# Designing a minibinder against YxdJ

The target is the transcriptional regulatory protein YxdJ from Bacillus subtilis.

Target sequence: MNKIMIVEDSEDIRGLLQNYLEKYGYQTVVAADFTAVLDVFLREKPDVVLLDINLPAYDGYYWCRQIRQHSTSPIIFISARSGEMDQVMAIENGGDDYIEKPFSYDIVLAKIKSQIRRAYGEYAAKQGEKVVEYAGVQLFVERFELRFQDEKSELSKKESKLLEVLLERGEKVTSRDRLMEKTWDTDIFIDDNTLNVYITRLRKKLRELNAPVSIEAVRGEGYQLRAQS

Starting binder sequence: GPNVDVSGFTRRSRIFARAFRAEEDEIMRAVADELADDGPNVNAYDVLDFLLDEVFDRLPDIVGGFGEEEDAQLLEFLNAYVDEFVRAQQ

Predicted starting complex, target first:
């Protein structure tokens, strides 16, 4: 049974959320002391946190940062419509999603289910693990592991870093200079042609996985990913 | 093809050079066929890309275990062929 922590200063809203989520099979916990939100989180170890931005004492961004020092558990912000929240602030403070007030409880439930599946589902990354994805190809960055469907391949550190840069760019062209700079972090001079060797190795590994993704050279400019359509 | 001095190469890179030379006509013909539509607009990086694909497809047991030193020697060796090919297109 998944546990949802609710940090909301309106007793009415808090009670309605508890009743609704418990009706749908979740356990709920409440942080009613808004100076002790982190203490409740560490004690209760919730699977998802619903976190209002406007709180007494410290705002929700503060508590998100505090929780992030200990955990990657999903945090969904609850935001007022009057522009107190945007996606940039949520991302910079480590939030995973947001819900605008006034909200539908069906939307709250849908977002909680999505975050639980993403964080704890059968194909989820391990807690805190960085995964970059394009067209069904997944790179598990800390494991140096490339996956497509049921197949996987191990990468070297530099292969993994190079592919990470390409995956984060999607179908955008990335220049040779930028790929070299990002991959080799360089205090060390590296032959430009070294890039070609690593691109070749990645192409072979993508083909071995039967991935529907190719690394295409853009003549005179650099490389980009292409998905087969 | 070009006369690359391999006397300073690692043993594994010298094995590569010998294997490549045994197949160089087929390999360079495949490169030429792949790049036939490019004509004088072909650049060295594109030639190197196709050449490396051919090498890794034909000689995987030799190049599959290359580290940084062998990669540098592989590039030194293959760039001689790339330079010759590019010059021939001009």
């Amino acid at each position: 049974m998944n546990k949802i922590m609710i940090v909301e200063d309106s007793e009415d809203i808090r009670g309605l959320l508890q009743n609704y989520l418990e009706k749908y099979g979740y356990q709920t916990v409440v942080a009613a002391d808004f100076t002790a939100v982190l203490d409740v989180f560490l004690r209760e170890k919730p699977d998802v946190v619903l976190l209002d931005i406007n709180l007494p004492a410290y705002d929700g961004y503060y508590w998100c940062r505090q929780i992030r020092q200990h955990s990657t558990s999903p945090i969904i912000f609850i935001s007022a419509r009057s522009g107190e929240m945007d996606q940039v602030m949520a991302i910079e403070n480590g939030g995973d999603d947001y819900i605008e007030k006034p909200f539908s409880y069906d939307i709250v439930l849908a977002k909680i289910k999505s975050q639980i599946r993403r964080a704890y589902g059968e194909y989820a990354a391990k807690q805190g693990e960085k995964v970059v994805e394009y067209a069904g190809v997944q790179l598990f960055v800390e494991r140096f592991e490339l996956r497509f469907q049921d197949e996987k391949s191990e990468l070297s550190k530099k292969e993994s870093k190079l592919l990470e840069v390409l995956l984060e760019r999607g179908e955008k062209v990335t220049s040779r200079d930028r790929l070299m700079e990002k991959t080799w972090d360089t205090d060390i001079f590296i032959d430009d042609n070294t890039l070609n060797v690593y691109i070749t190795r990645l192409r072979k590994k993508l083909r071995e996985l039967n991935a529907p993704v190719s690394i295409e050279a853009v003549r005179g400019e650099g490389y980009q990913l292409r998905a087969q359509s | 093809g070009p006369n690359v001095d391999v006397s300073g190469f690692t043993r594994r890179s010298r094995i590569f050079a010998r294997a490549f030379r045994a197949e160089e006509d087929e390999i360079m013909r495949a490169v030429a066929d792949e790049l036939a539509d490019d004509g004088p607009n072909v650049n060295a990086y594109d030639v190197l890309d196709f050449l490396l694909d051919e090498v890794f497809d034909r000689l995987p047991d030799i190049v599959g275990g290359f580290g940084e030193e062998e990669d540098a020697q592989l590039l030194e060796f293959l760039n001689a062929y790339v330079d010759e090919f590019v010059r021939a297109q001009q």

All structures and effects described here come from computation, not from experiment.

## The binder's second helix and its surroundings

Does a variant with Y to K at position 45, L to Y at 52, D to N at 53 and E to A at 68 retain less affinity than the starting binder? Y45 contacts target R176 and N196, L52 rests against target N196, V197 and T200, D53 grazes the target, and E68 has no steady partner.

Yes, it is predicted to retain far less. No reliable binding arrangement emerges, so contacts cannot explain the loss.

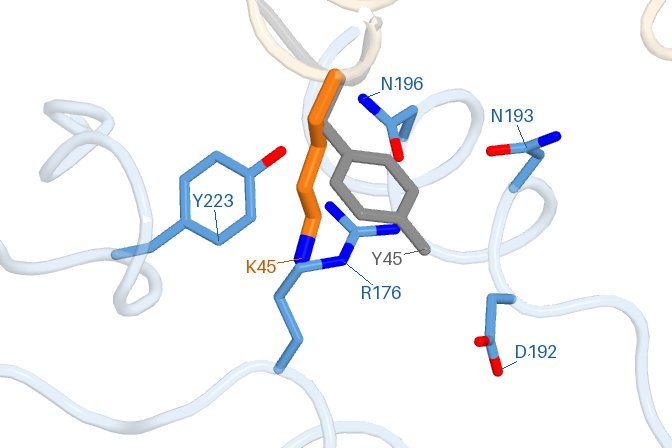
Y to K at position 45, overlaid on the earlier pose near target R176 and N196, with the old side chain gray, the new one orange and target residues blue. Only one of the repeated predictions is pictured each time, with dashes for its possible hydrogen bonds; the discussion ignores those that don't recur across predictions.

Is a variant with N to R at position 43, D to L at 49, D to T at 53 and E to Y at 68 worse at binding? Only D49 is closely engaged, hydrogen-bonding to target N196 and Y223 and forming a salt bridge with target R203.

Yes, it is predicted to be far worse. The binder relocates, putting L49 against target L109 and A110, T53 against target K113 and S114, and Y68 against target P102. Leucine cannot make aspartate's polar bonds, which may contribute.

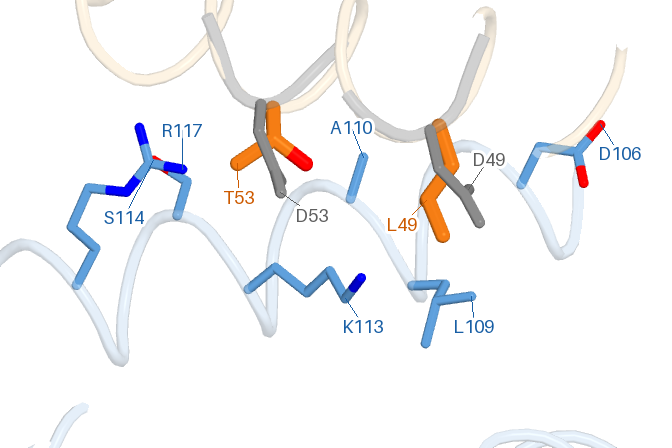
D to L at position 49 and D to T at 53, with the old binder overlaid on the new pose near target L109 and K113.

Are D to G at position 46 and V to F at 63 harmful or helpful? D46 pairs with target R219, while V63 brushes target R201.

Harmful, the prediction suggests. Neither new residue holds a contact. Binder N41 gains a backbone hydrogen bond to target R219, but D38 and F66 lose their bonds to target R219 and R201, respectively. Depriving R219 of both acidic partners is a plausible cause.

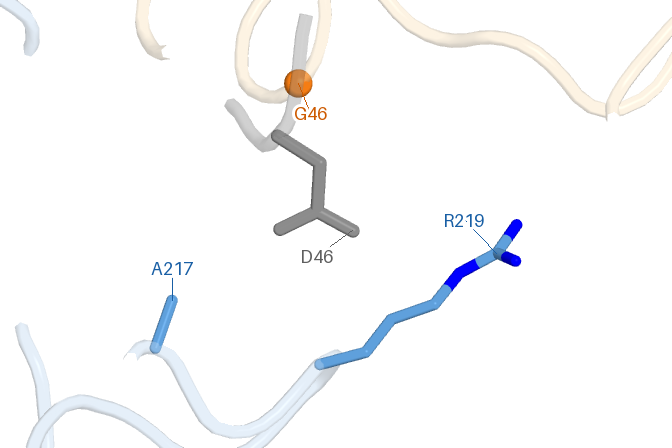
D to G at position 46, beside target A217 and R219.

Good or bad for binding: D to H at position 49 with F to L at 50? D49 bonds to target N196, R203 and Y223, and F50 has no lasting contact.

Very bad, as modelled. L50 stays unengaged, while H49 lies against target N196, I199 and Y223 and hydrogen-bonds to target R203 and Y223. These contacts probably cannot substitute for the salt bridge.

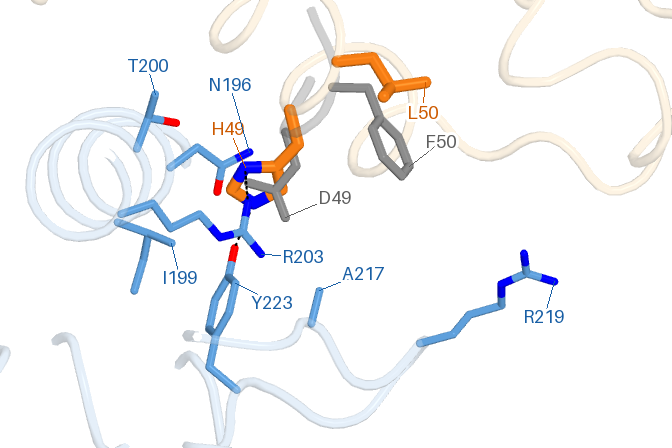
D to H at position 49 and F to L at 50, with target N196, R203 and Y223.

Do Y to Q at position 45 and L to F at 52 reduce affinity? Y45 leans on target R176, and L52 covers target N196, V197 and T200.

Yes, they sharply reduce predicted affinity, leaving no dependable complex. Phenylalanine may be too bulky for leucine's place, though neither replacement is tested alone.

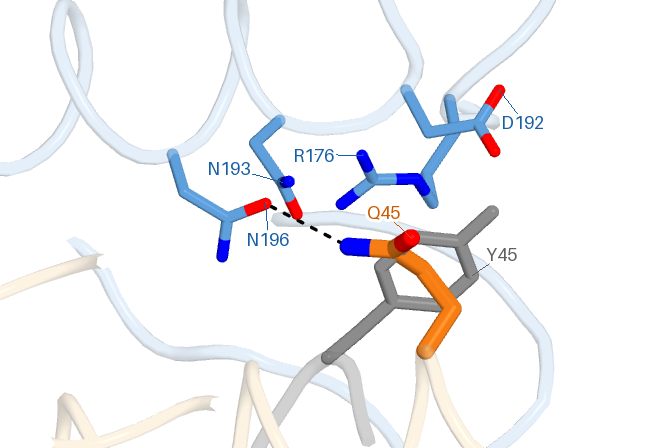
Y to Q at position 45, near target R176 and N196.

Does a variant with D to A at position 49 and L to G at 75 retain less affinity? D49 pairs with target R203, and L75, in the third helix, meets target N193 and V197.

Yes, far less is predicted, and the binder's placement is uncertain. Alanine removes a charge, while glycine removes nonpolar surface and can loosen a helix. Either could matter.

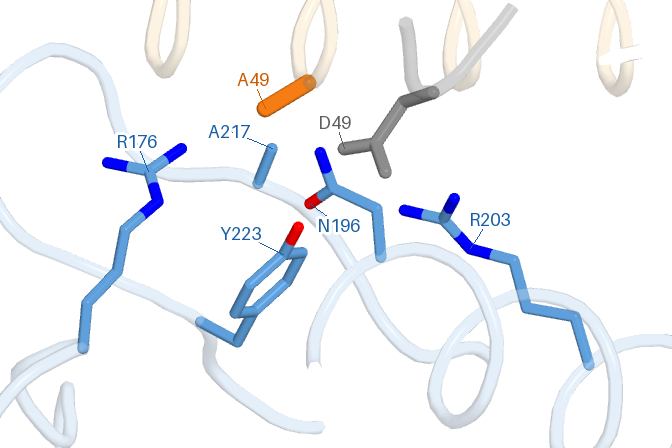
D to A at position 49, near target N196, R203 and Y223.

Is a variant with D to Y at position 46 and L to A at 52 worse at binding? D46 forms a salt bridge with target R219, and L52 sits against target N196, V197 and T200.

Yes, its computed binding is much worse. Y46 lies along target A217, V218 and R219, and binder E34 picks up that arginine, but A52 only skims target T200. Binder L48, D49 and F66 also lose contacts, suggesting a poorer overall fit.

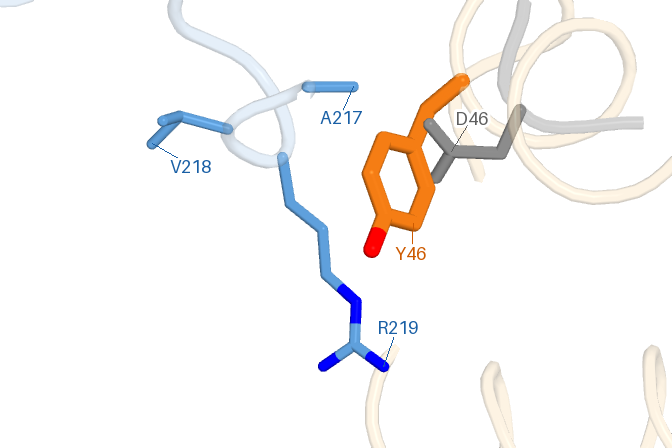
D to Y at position 46, beside target A217, V218 and R219.

Are D to T at position 49 and E to D at 68 harmful or helpful? D49 links target N196, R203 and Y223, whereas E68 has no regular partner.

Very harmful, by prediction, with no trustworthy pose to inspect. Losing the charge at 49 seems likelier to matter than shortening an unengaged acid. The starting design remains the parent sequence.

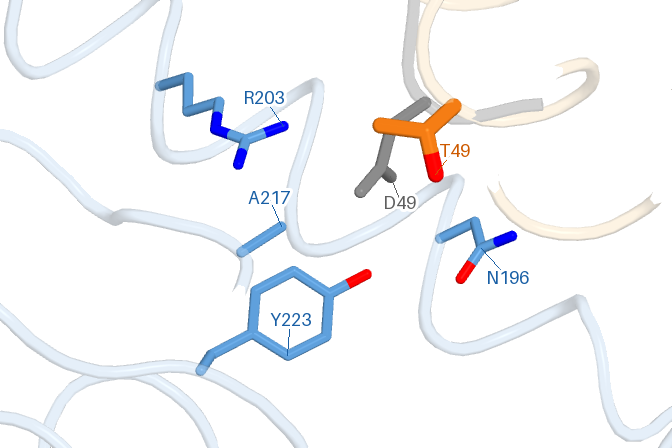
D to T at position 49, near target N196, R203 and Y223.

## The rim of the interface

Good or bad for binding: D to E at position 38, D to H at 53, G to D at 64 and Q to H at 73? D38 pairs with target R219, D53 grazes target T200, R203 and R207, and the others lack steady contacts.

Good, according to the prediction, and this variant becomes the parent sequence. E38 keeps the salt bridge, H53 stays marginal and H73 is unengaged. In a loop, D64 adds a salt bridge to target K204, a plausible but unisolated source of the gain.

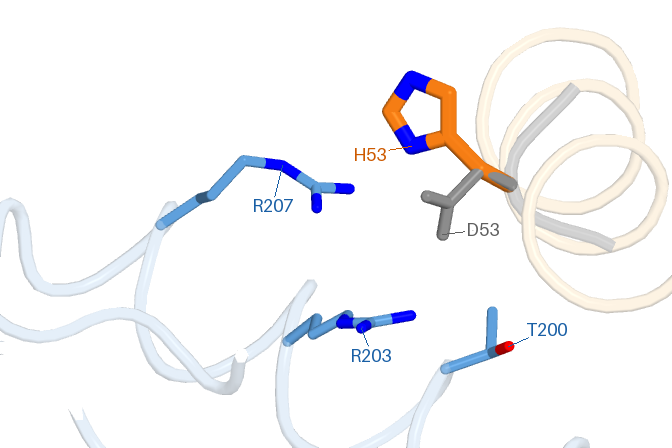
D to H at position 53, near target T200, R203 and R207.

Do H to S at position 53 and H to N at 73 reduce affinity? H53 lightly touches target T200 and R207, and H73 has no partner.

No, predicted affinity stays about level, and the parent sequence is kept. S53 grazes target T200, while binder F56 and D57 gain bonds to target K204 and R207 without evident benefit. Neither histidine seems essential.

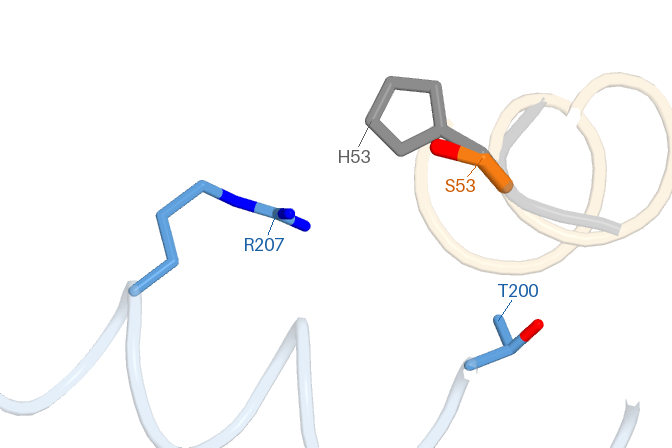
H to S at position 53, near target T200 and R207.

Does a variant with A to R at position 30, L to F at 35, H to Q at 53 and G to D at 65 retain less affinity? Apart from the glancing contact of H53, none of these engages the target steadily.

No, it is expected to retain about the same, and is set aside. Binder F35 and E34 engage target R219, D46 bonds to target G220, and D57 pairs with target R207. The contacts do not explain why nothing is gained.

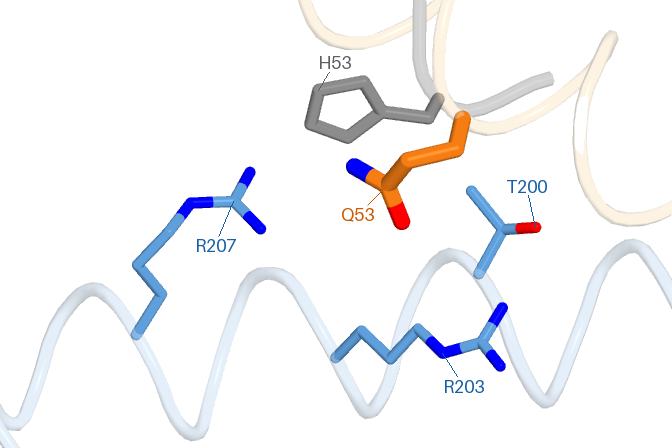
H to Q at position 53, near target T200, R203 and R207.

Is a variant with Y to D at position 45 and H to E at 53 worse at binding? Y45 now contacts target R176, D192 and N196, and H53 skims target T200 and R207.

No, it is modelled as roughly equivalent, so the parent sequence stands. Both new acids make only faint contact, and binder D49 no longer rests against target Y223. New bonds from F56 and D57 to target K204 and R207 may compensate.

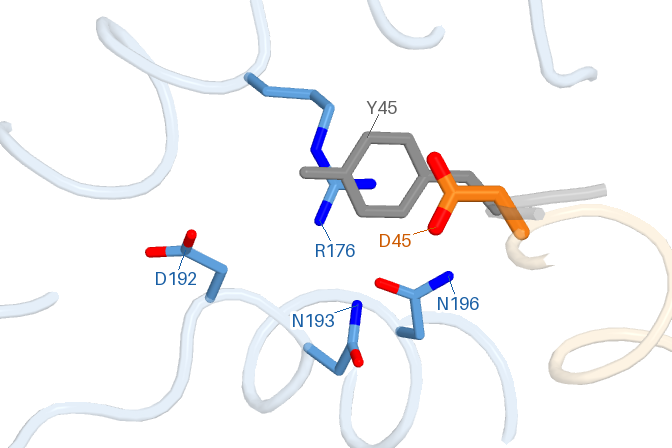
Y to D at position 45, near target R176, D192 and N196.

Are H to Q at position 53 and L to F at 59 harmful or helpful? H53 brushes target T200 and R207, while the loop residue L59 has no stable contact.

Neither, the computation suggests, and they are not kept. Q53 grazes target T200, F59 stays unengaged, and D57 again pairs with target R207. Position 53 probably tolerates varied polar residues because it touches so little.

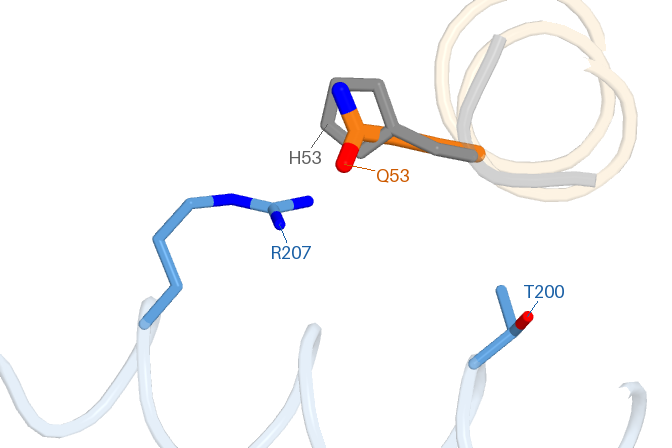
H to Q at position 53, beside target T200 and R207.

Good or bad for binding: E to Q at position 23 with D to E at 57? Neither residue holds a steady target contact in the parent sequence.

Good, as computed, and both are carried forward. Q23 remains unengaged, while E57 forms a salt bridge with target R207, perhaps helped by its longer reach. Binder F56 and E68 gain bonds to target K158 or K204, the former residue through a backbone hydrogen bond to K204 and the latter through a salt bridge to K158. Y45 loses its bond to target N196.

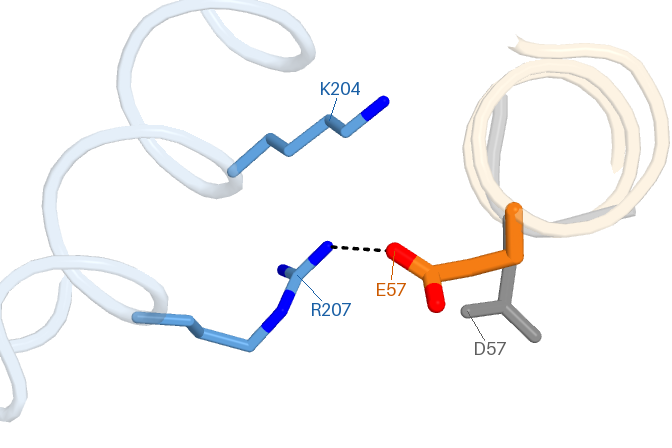
D to E at position 57, near target K204 and R207.

Do A to R at position 30 and L to A at 35 reduce affinity? Both lie in the first helix without lasting target contacts.

No, they raise predicted affinity and join the parent sequence. Neither new residue engages the target, although Y45 regains its backbone hydrogen bond to target N196. The contacts offer no direct explanation.

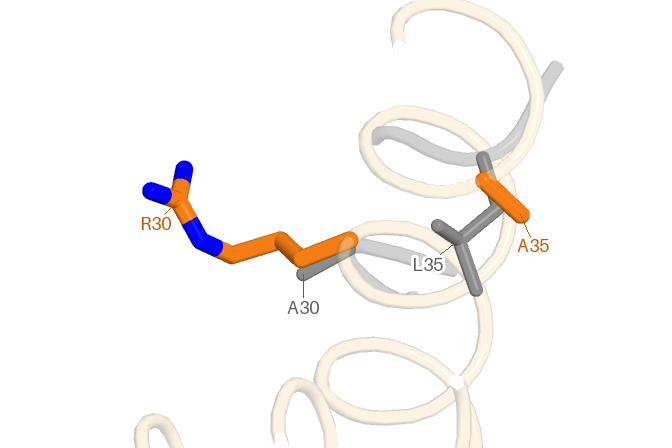
A to R at position 30 and L to A at 35, with no target residue close enough to draw.

## The center of the interface

Does a variant with P to I at position 40, D to A at 49, E to L at 57 and L to R at 75 retain less affinity? P40 is unengaged, D49 and E57 pair with target R203 and R207, and L75 rests on target N193, T194 and V197.

Yes, it is predicted to retain far less, and no convincing complex forms. Removing two acids and adding arginine probably suits this positively charged surface poorly.

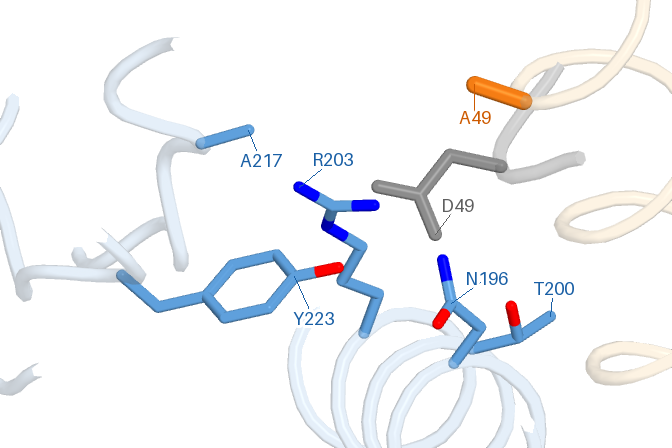
D to A at position 49, overlaid on the earlier pose near target N196, R203 and Y223.

Is a variant with Y to D at position 45 and L to F at 52 worse at binding? Y45 contacts target R176, D192 and N196, and L52 fits against target N196, V197 and T200.

Yes, it is far worse in the prediction, with no reliable placement. Since D45 is tolerated in an earlier variant, suspicion falls on the bulkier F52, although the backgrounds differ.

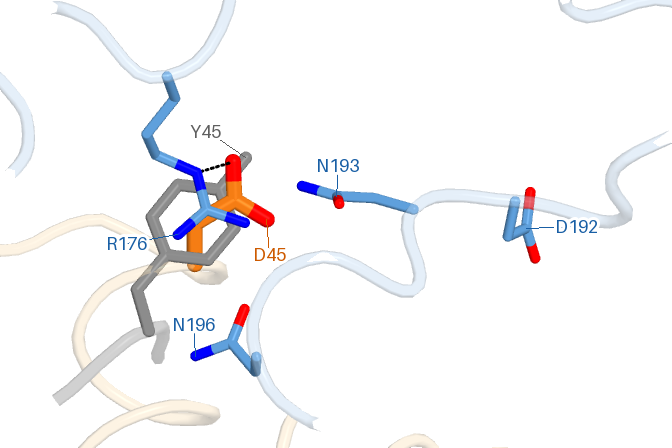
Y to D at position 45, beside target R176, D192 and N196.

## The whole interface

The best design is predicted to bind far better than the start. It carries E to Q at position 23, A to R at 30, L to A at 35, D to E at 38, D to H at 53, D to E at 57, G to D at 64 and Q to H at 73.

Final sequence: GPNVDVSGFTRRSRIFARAFRAQEDEIMRRVADEAADEGPNVNAYDVLDFLLHEVFERLPDIVDGFGEEEDAHLLEFLNAYVDEFVRAQQ

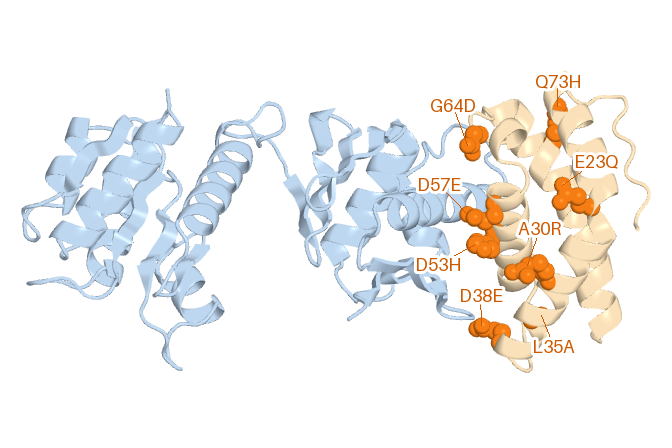
The final complex, with the target pale blue, the binder pale orange and the replaced side chains as orange spheres.

The predictions favor a nonpolar strip, binder L48, L52, F56 and L75, along the target helix from N193 to R201. Around it, they favor acids facing the target's basic residues: D49 for R203, E38 and D46 for R219, E57 for R207, D64 for K204 and D71 for R201. Binder position 53 accepts several polar side chains, and Y45 is replaceable in at least one setting.

They disfavor stripping acids from around target R219 and, above all, replacing binder D49 or L52. Every variant that changes either fares far worse, although always alongside other replacements, so the predictions favor keeping aspartate at 49 and leucine at 52.